The target was the flagellar protein FliT from Planctomycetota, possibly a single domain of it. The site was a mostly helical surface together with a loop near the N-terminus, and the binder was a nanobody, numbered sequentially along its chain.

Target sequence: MQNNTTEVLTDEDARQMTAYLEDLMSRQIQKLQQYDLDAAMRIAEESQSLSEKITQASILSRPGFEEQRDRIQGLYKELCLTIASQRHEVSDKLGQIRTGLRTLGTYAGK

Starting nanobody: QVQLVESGGGLVQVGGSLRLSCVVSGSISSNDIMGWYRQAPGKRREMVADILTDNNTYYAGSVKGRFTISRDNAKKTSYLQMNNVKPEDTGVYYCRLLDTGTYWGQGTQVTVSS

Predicted starting complex, target first:
């Protein structure tokens, strides 16, 4: 019997993790657009944690993950634009959200 | 070393309820994704639900509104509450822990009878 309890993620698992990150980032942008900063900050903490796992597993540098990398880069840029457009109406929390997600832009830009 | 142990499977009548539990032992990150998959006879193993470290949950469309995933971080346990079960819910249910790798439990049988 093949045992799939391993330290190495399959491509299917890796795609699932990137899909969850894309969903978290999309929801974060939506909450920012609604000025729900408390919800946006909670989502940012989850996306930071998941991006750390994705980085540790080198998922975005795998062959065949170029589309996922491009989509995540696009979401990061959209997030940055959303933060910039709201900076005059939002306290330090907006700046903290952008800073906490900067590593996603760095890892995805490899 | 990480080990996952499922419990709570068994026979349940159509429309009934059942709760599955998965206890994770060993050393793990508190931020790991916990989830449930199932495999019916003659079918591929499919995702049922995943839970991240917060109130962020994901469900297969076939179970949304009927099943609820939850976790107890102090006990390192995930739960799958199965309500209004249907015959197509029959299968072996596997706990999964997703980190930098993938860990699977041995599975627990759920059988929905009319």
């Amino acid at each position: 019997m093949q045992n799939n309890t391993t330290e190495v993620l399959t491509d299917e698992d890796a795609r699932q993790m990137t899909a969850y990150l894309e969903d978290l980032m999309s929801r974060q942008i939506q909450k920012l657009q609604q000025y729900d900063l408390d919800a946006a900050m909670r989502i940012a903490e989850e996306s930071q944690s998941l991006s750390e796992k994705i980085t540790q597993a080198s998922i975005l540098s795998r062959p065949g993950f170029e589309e996922q990398r491009d989509r995540i880069q696009g979401l990061y840029k959209e997030l940055c634009l959303t933060i910039a457009s709201q900076r005059h109406e939002v306290s330090d929390k907006l700046g903290q959200i952008r800073t906490g997600l900067r590593t996603l832009g760095t890892y995805a830009g490899k | 070393q990480v080990q996952l142990v499922e419990s709570g499977g068994g026979l349940v009548q159509v429309g009934g309820s059942l709760r599955l539990s998965c206890v994770v032992s060993g050393s793990i990150s508190s931020n790991d994704i916990m989830g449930w998959y199932r495999q019916a006879p003659g079918k591929r193993r499919e995702m049922v639900a995943d839970i991240l470290t917060d109130n962020n949950t994901y469900y297969a469309g076939s179970v949304k509104g009927r099943f609820t995933i939850s976790r107890d971080n102090a006990k390192k346990t995930s739960y799958l509450q199965m309500n209004n079960v249907k015959p197509e819910d029959t299968g072996v249910y596997y706990c999964r822990l997703l980190d930098t790798g993938t860990y699977w439990g041995q599975g627990t049988q759920v059988t929905v009878s009319s």

All structures and binding outcomes here were computed, and none was tested by experiment. Edited residues always belong to the binder, and the partners they touched belong to the target.

The first variant was p.Gly101Leu, in CDR3, where glycine only grazed the target's Thr6, Glu7 and Leu9. It was predicted to improve binding and became the working design. Leucine packed against Thr6 and Val8, probably supplying nonpolar surface that glycine lacked. Elsewhere, binder Trp104 gained a backbone hydrogen bond with target Thr5, while binder Asp32 lost its salt bridge to target Lys53.

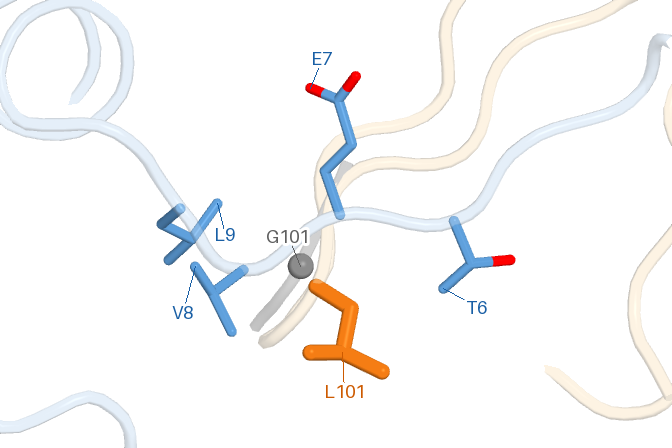
Position 101 in p.Gly101Leu beside target residues Thr6 to Leu9, with the old side chain gray, the new one orange and the target blue. Here and below, any dashes link polar atoms that lie close in one sampled model; only those that persist from model to model count as bonds in the text.

Next came p.Asp50Leu/p.Tyr58Asn/p.Leu101His. In CDR2, Asp50 had hydrogen-bonded to Tyr20, and Tyr58 had packed on Tyr20 and bonded to Asp23; Leu101 lay against Thr6 and Val8. This variant ranked far worse, with no reliable pose. Disturbing two partners of Tyr20 together may have been the cause.

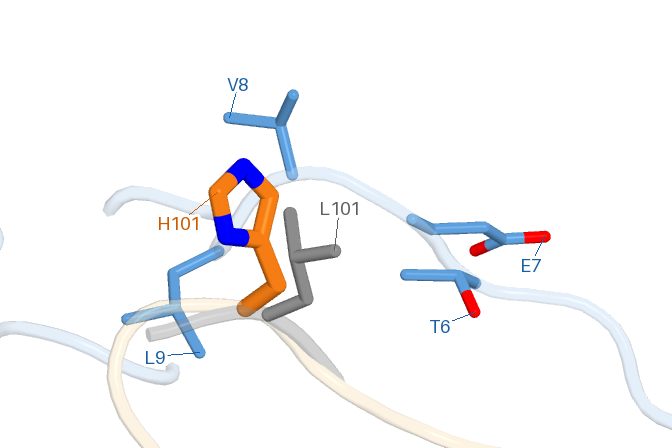
The p.Leu101His edit near target Thr6 and Val8.

In p.Leu52Ile/p.Tyr58Trp/p.Thr102Phe, the edits replaced a leucine touching Leu24 and Glu46, the tyrosine on Tyr20 and Asp23, and a threonine hydrogen-bonded to Asp13 and the Glu7 backbone. The combination was predicted to be highly deleterious. Its placement was uncertain, and either larger ring might have crowded the interface.

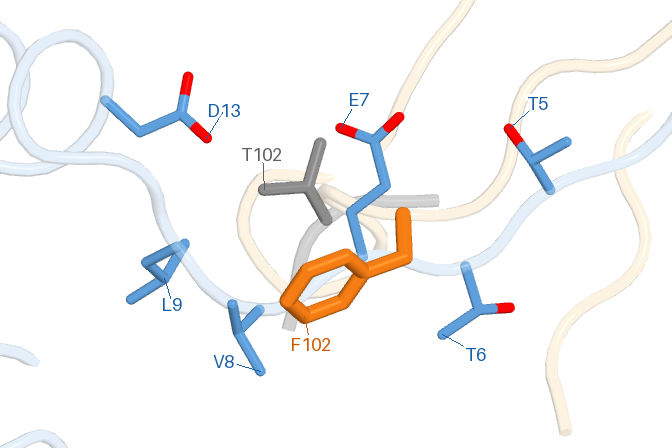
The p.Thr102Phe edit, overlaid on the earlier pose, near target Glu7 and Asp13.

The variant p.Asn56Leu/p.Leu98Val/p.Asp99His altered Asn56, which bonded to Arg27 and touched Leu24; Leu98, which packed on Asp13 and Met17; and Asp99, which paired with Lys53. A much weaker binder was expected, and no dependable complex emerged. Two polar partners were replaced and a nonpolar one shortened, so the cause could not be singled out.

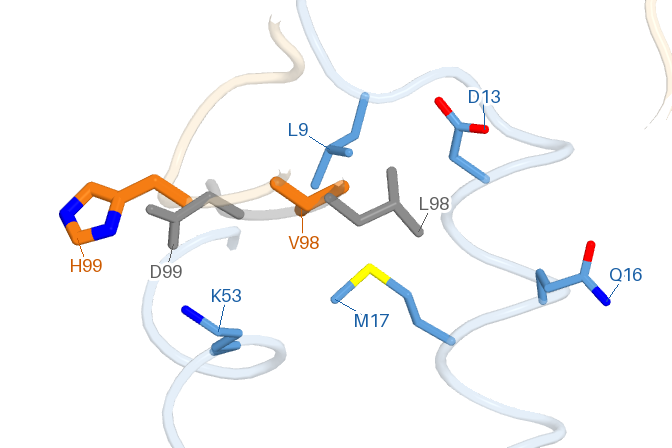
The p.Leu98Val/p.Asp99His edits near target Asp13, Met17 and Lys53.

With p.Ile33Ser/p.Leu52Gly/p.Thr102Ser, three side chains shrank: those on Tyr20, on Leu24 and Glu46, and beside Glu7 and Asp13. This was predicted to impair binding severely. The pose became uncertain, plausibly because so much nonpolar packing against the helices was removed.

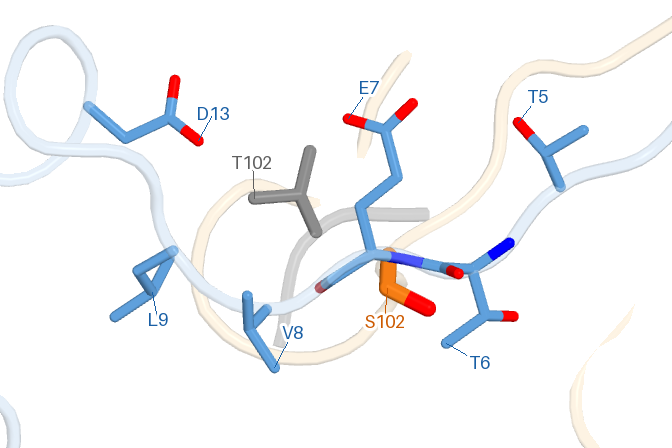
The p.Thr102Ser edit, superimposed on the earlier pose, beside target Glu7 and Asp13.

The single edit p.Leu101Thr changed the residue resting on Thr6 and Val8. It ranked worse. Threonine only brushed the loop, suggesting that leucine's longer reach mattered in this setting, and binder Asn56 also lost its packing on target Leu24.

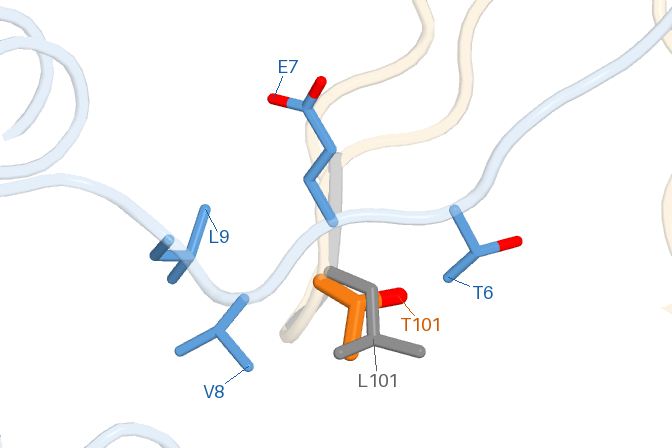
The p.Leu101Thr edit facing target Thr6 and Val8.

Then p.Thr102Met replaced the threonine that bonded to Asp13 and the Glu7 backbone. It was predicted to be very harmful, leaving no trustworthy pose. Methionine is longer and has no hydroxyl, so it may have fitted poorly where the two backbones met.

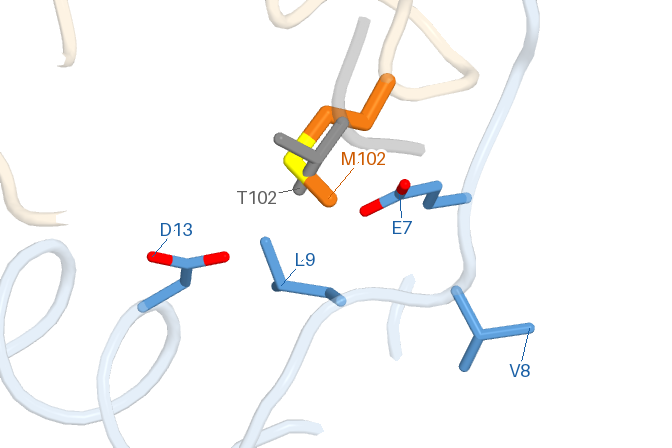
The p.Thr102Met edit near target Glu7, Leu9 and Asp13.

The variant p.Leu52Val/p.Leu98Gly/p.Thr102Ile changed the leucine on Leu24 and Glu46, the leucine on Asp13 and Met17, and that same threonine. It ranked far below the working design and could not be placed reliably. Lost packing and a lost hydroxyl were both plausible causes.

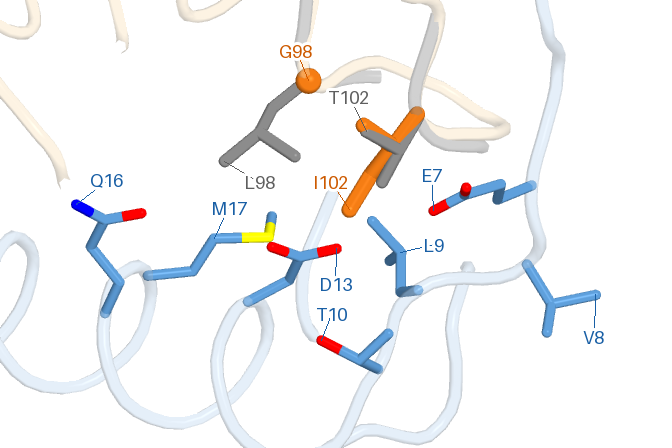
The p.Leu98Gly/p.Thr102Ile edits, overlaid on the earlier pose, near target Leu9, Asp13 and Met17.

In p.Thr57Asn/p.Thr102Ser/p.Tyr103Leu, Thr57 had scarcely reached Arg27, Thr102 had bonded to Glu7 and Asp13, and Tyr103 had rested on Thr6. The set was predicted to be neutral and was not kept. Asn57 had no stable partner and Leu103 only skimmed the loop. Ser102 retained the backbone bond without the one to Asp13, so small size may have mattered more than that side-chain bond. New salt bridges, from binder Asp32 and Arg45 to target Lys53 and Glu7 respectively, may also have offset lost contacts.

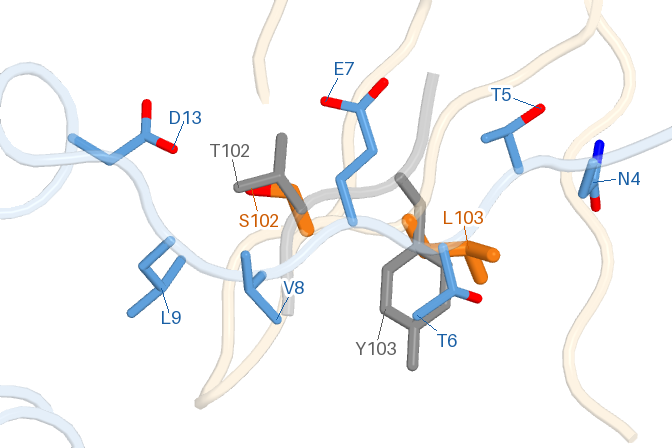
The p.Thr102Ser/p.Tyr103Leu edits along target residues Asn4 to Leu9 and Asp13.

The edits p.Ser29Asn/p.Leu98Val/p.Leu101Phe affected a hydrogen bond to Lys53, packing on Asp13 and Met17, and packing on Thr6 and Val8, respectively. Binding was predicted to be greatly impaired. Asn29 found no lasting contact, Val98 hardly reached Leu9 and Met17, and Phe101 packed only on Thr6. Binder Ile33 also left target Tyr20, consistent with a broadly loosened interface.

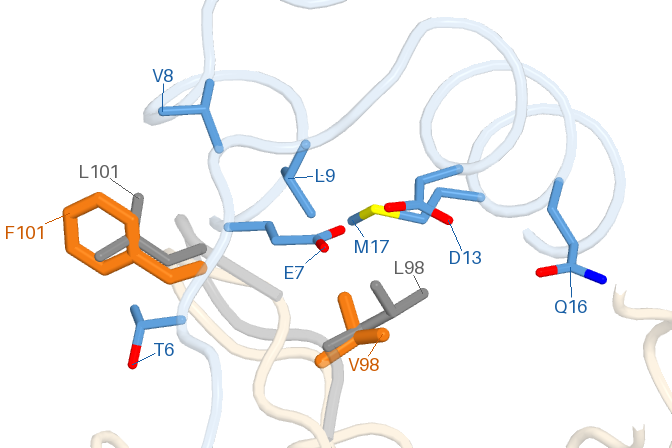
The p.Leu98Val/p.Leu101Phe edits near target Thr6, Val8, Asp13 and Met17.

Next was p.Thr53Ser/p.Asp99Asn/p.Leu101Gly. Thr53 had bonded through its backbone to Glu46, Asp99 had paired with Lys53, and Leu101 had covered Thr6 and Val8. This was expected to be a far weaker binder, and its pose was unresolved. Undoing the earlier gain at position 101 probably contributed, though the other edits were not separated from it.

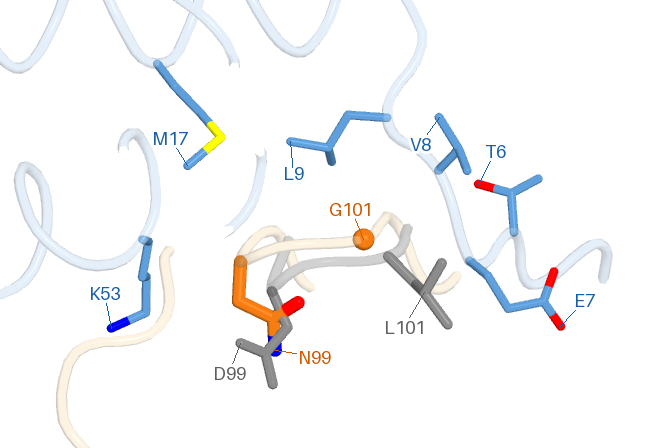
The p.Asp99Asn/p.Leu101Gly edits near target Thr6, Val8 and Lys53.

On its own, p.Arg96Ser exchanged the arginine that formed a salt bridge with Asp13 and a hydrogen bond with Gln16. It was predicted to be strongly deleterious, with no convincing pose. Serine has neither the charge nor the reach of arginine, which likely explained the loss.

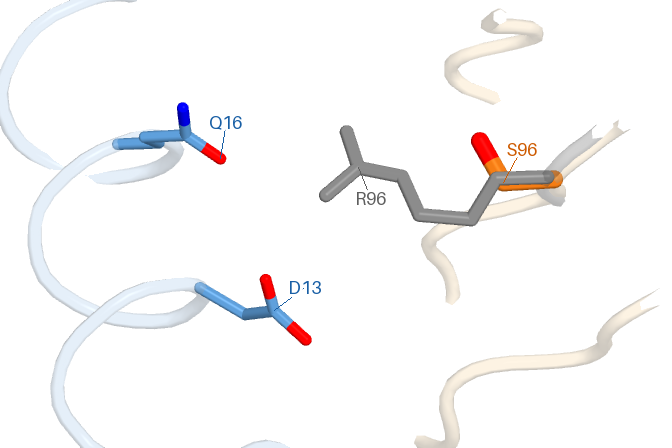
The p.Arg96Ser edit opposite target Asp13 and Gln16.

Another single edit, p.Leu98Arg, changed the leucine packed on Asp13 and Met17. The variant ranked much worse and lacked a reliable placement. Although an acidic residue lay nearby, this spot apparently suited a compact nonpolar side chain better than a long charged one.

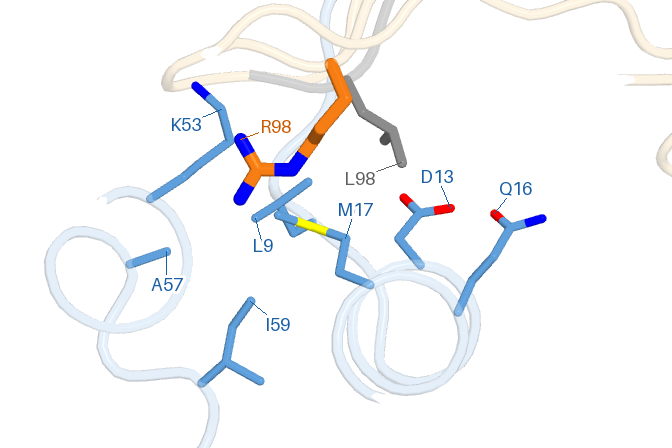
The p.Leu98Arg edit, laid onto the earlier pose, near target Leu9, Asp13 and Met17.

The variant p.Leu52Lys/p.Leu98Tyr/p.Tyr103Ser replaced the residues on Leu24 and Glu46, on Asp13 and Met17, and on Thr6. It was predicted to be very harmful. No pose was well supported; a charge at position 52 or a bulky ring at 98 could each have disrupted packing.

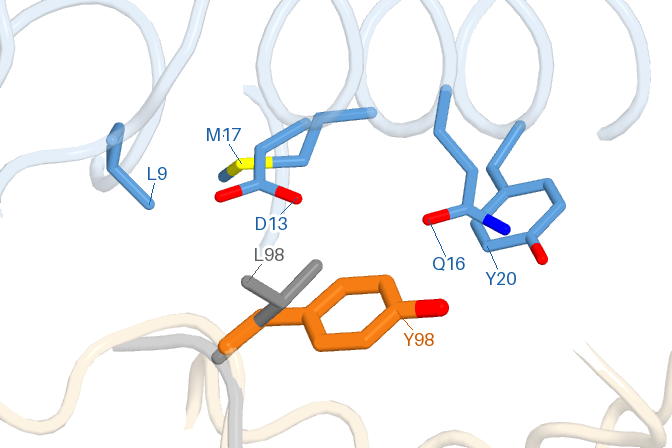
The p.Leu98Tyr edit, superimposed on the earlier pose, near target Asp13, Met17 and Tyr20.

In p.Asn55Ile/p.Asn56Ser/p.Thr100Leu, Asn55 had no consistent partner, Asn56 touched Leu24 and bonded to Arg27, and Thr100 packed on Gln56. The combination was predicted to be beneficial and became the working design. Ser56 bonded to both Arg27 and Glu46, the backbone of Ile55 bonded to Glu46, and Leu100 spread across Gln56 and Ala57. These gains presumably outweighed the packing lost by binder Ile33 and Leu52, but no edit could be credited individually.

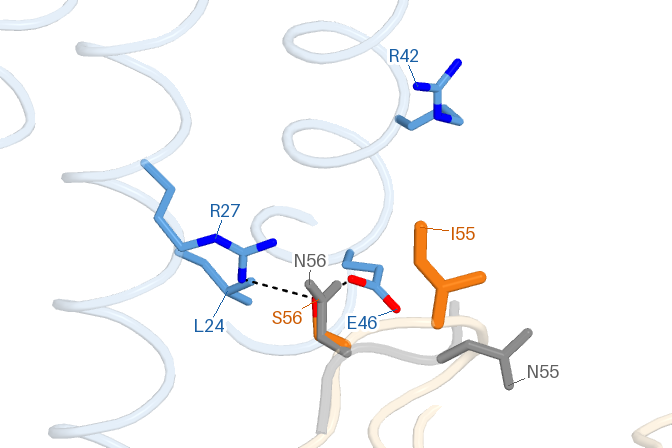
The p.Asn55Ile/p.Asn56Ser edits near target Leu24, Arg27, Arg42 and Glu46.

In CDR1, p.Asn31Tyr replaced an asparagine that packed on Ser49. It ranked about the same and was not carried forward. Tyrosine also packed on Ser49, so the larger ring seemed to add little here.

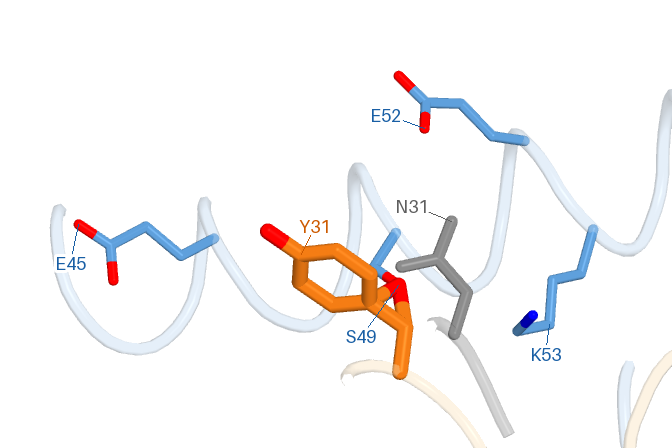
The p.Asn31Tyr edit near target Glu45, Ser49 and Lys53.

The variant p.Asn31Tyr/p.Asp99Gly/p.Leu101Thr altered the asparagine on Ser49, the aspartate paired with Lys53, and the leucine on Thr6 and Val8. It was expected to be a stronger binder and took over as the working design. Tyr31 now hydrogen-bonded to Glu45 and packed on Glu45, Glu46 and Ser49. Gly99 made only glancing contacts, and Thr101 rested on Thr6. Binder Asp54 gained a salt bridge to target Arg42, and binder Ile33 returned to target Tyr20. Singly, in earlier backgrounds, the tyrosine had been predicted to be neutral and the threonine harmful. Glycine may have let the binder settle differently, but it was never tried alone.

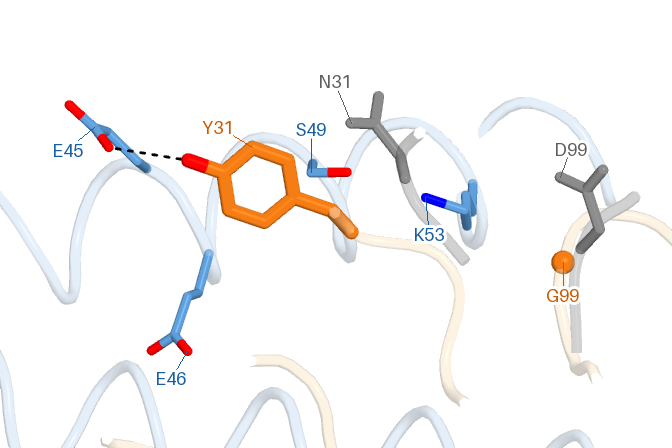
The p.Asn31Tyr/p.Asp99Gly edits near target Glu45, Glu46, Ser49 and Lys53, with the old binder overlaid on the new pose.

Then came p.Ile33Met/p.Ile55Phe/p.Tyr58Phe. Ile33 packed on Tyr20; Ile55 lay against Arg42, Ile43 and Glu46, with a backbone bond to Arg27; and Tyr58 packed on Tyr20 and bonded to Asp23. The variant was predicted to impair binding sharply and gave no reliable pose. The missing hydroxyl at position 58, or a poorer fit at 33 or 55, could have been responsible.

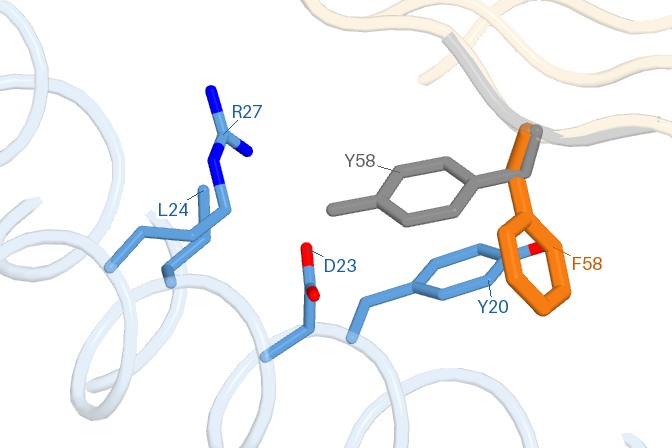
The p.Tyr58Phe edit, overlaid on the earlier pose, near target Tyr20 and Asp23.

The best design overall differed from the start by p.Asn31Tyr/p.Asn55Ile/p.Asn56Ser/p.Asp99Gly/p.Thr100Leu/p.Gly101Thr. It ranked far better than the starting nanobody, and its interface was predicted with confidence.

Final nanobody: QVQLVESGGGLVQVGGSLRLSCVVSGSISSYDIMGWYRQAPGKRREMVADILTDISTYYAGSVKGRFTISRDNAKKTSYLQMNNVKPEDTGVYYCRLLGLTTYWGQGTQVTVSS

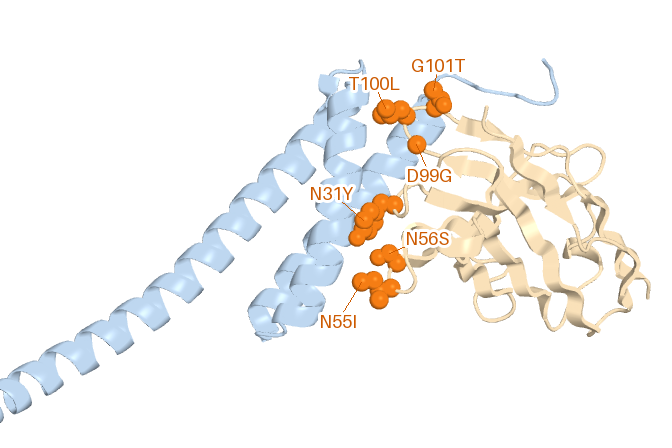
The whole final complex, with the target pale blue, the binder pale orange and the side chains changed from the start as orange spheres.

For this target, the predictions favored three CDR3 features, each supported by a single edit: Arg96 to pair with target Asp13 and Gln16, Leu98 to pack on target Leu9, Asp13 and Met17, and a small hydroxyl-bearing residue at 102 beside the target's Glu7 backbone. Position 101 depended on context, with leucine preferred at first and threonine present in the best design.

Around target Tyr20, Asp23 and Leu24, the predictions favored retaining the binder's nonpolar Ile33 and Leu52 and its hydrogen-bonding Asp50 and Tyr58, although these were only changed in combination. The best design also met target Arg27, Arg42, Glu45 and Glu46 with binder Tyr31, Thr53, Asp54, Ile55 and Ser56, mixing polar bonds with packing, and laid binder Leu100 on target Lys53 and Gln56. The predictions argued against removing the long positive side chain at 96, putting a charge at 98, or adding bulk at 102, and every variant that shortened Leu98 was also expected to bind far more weakly.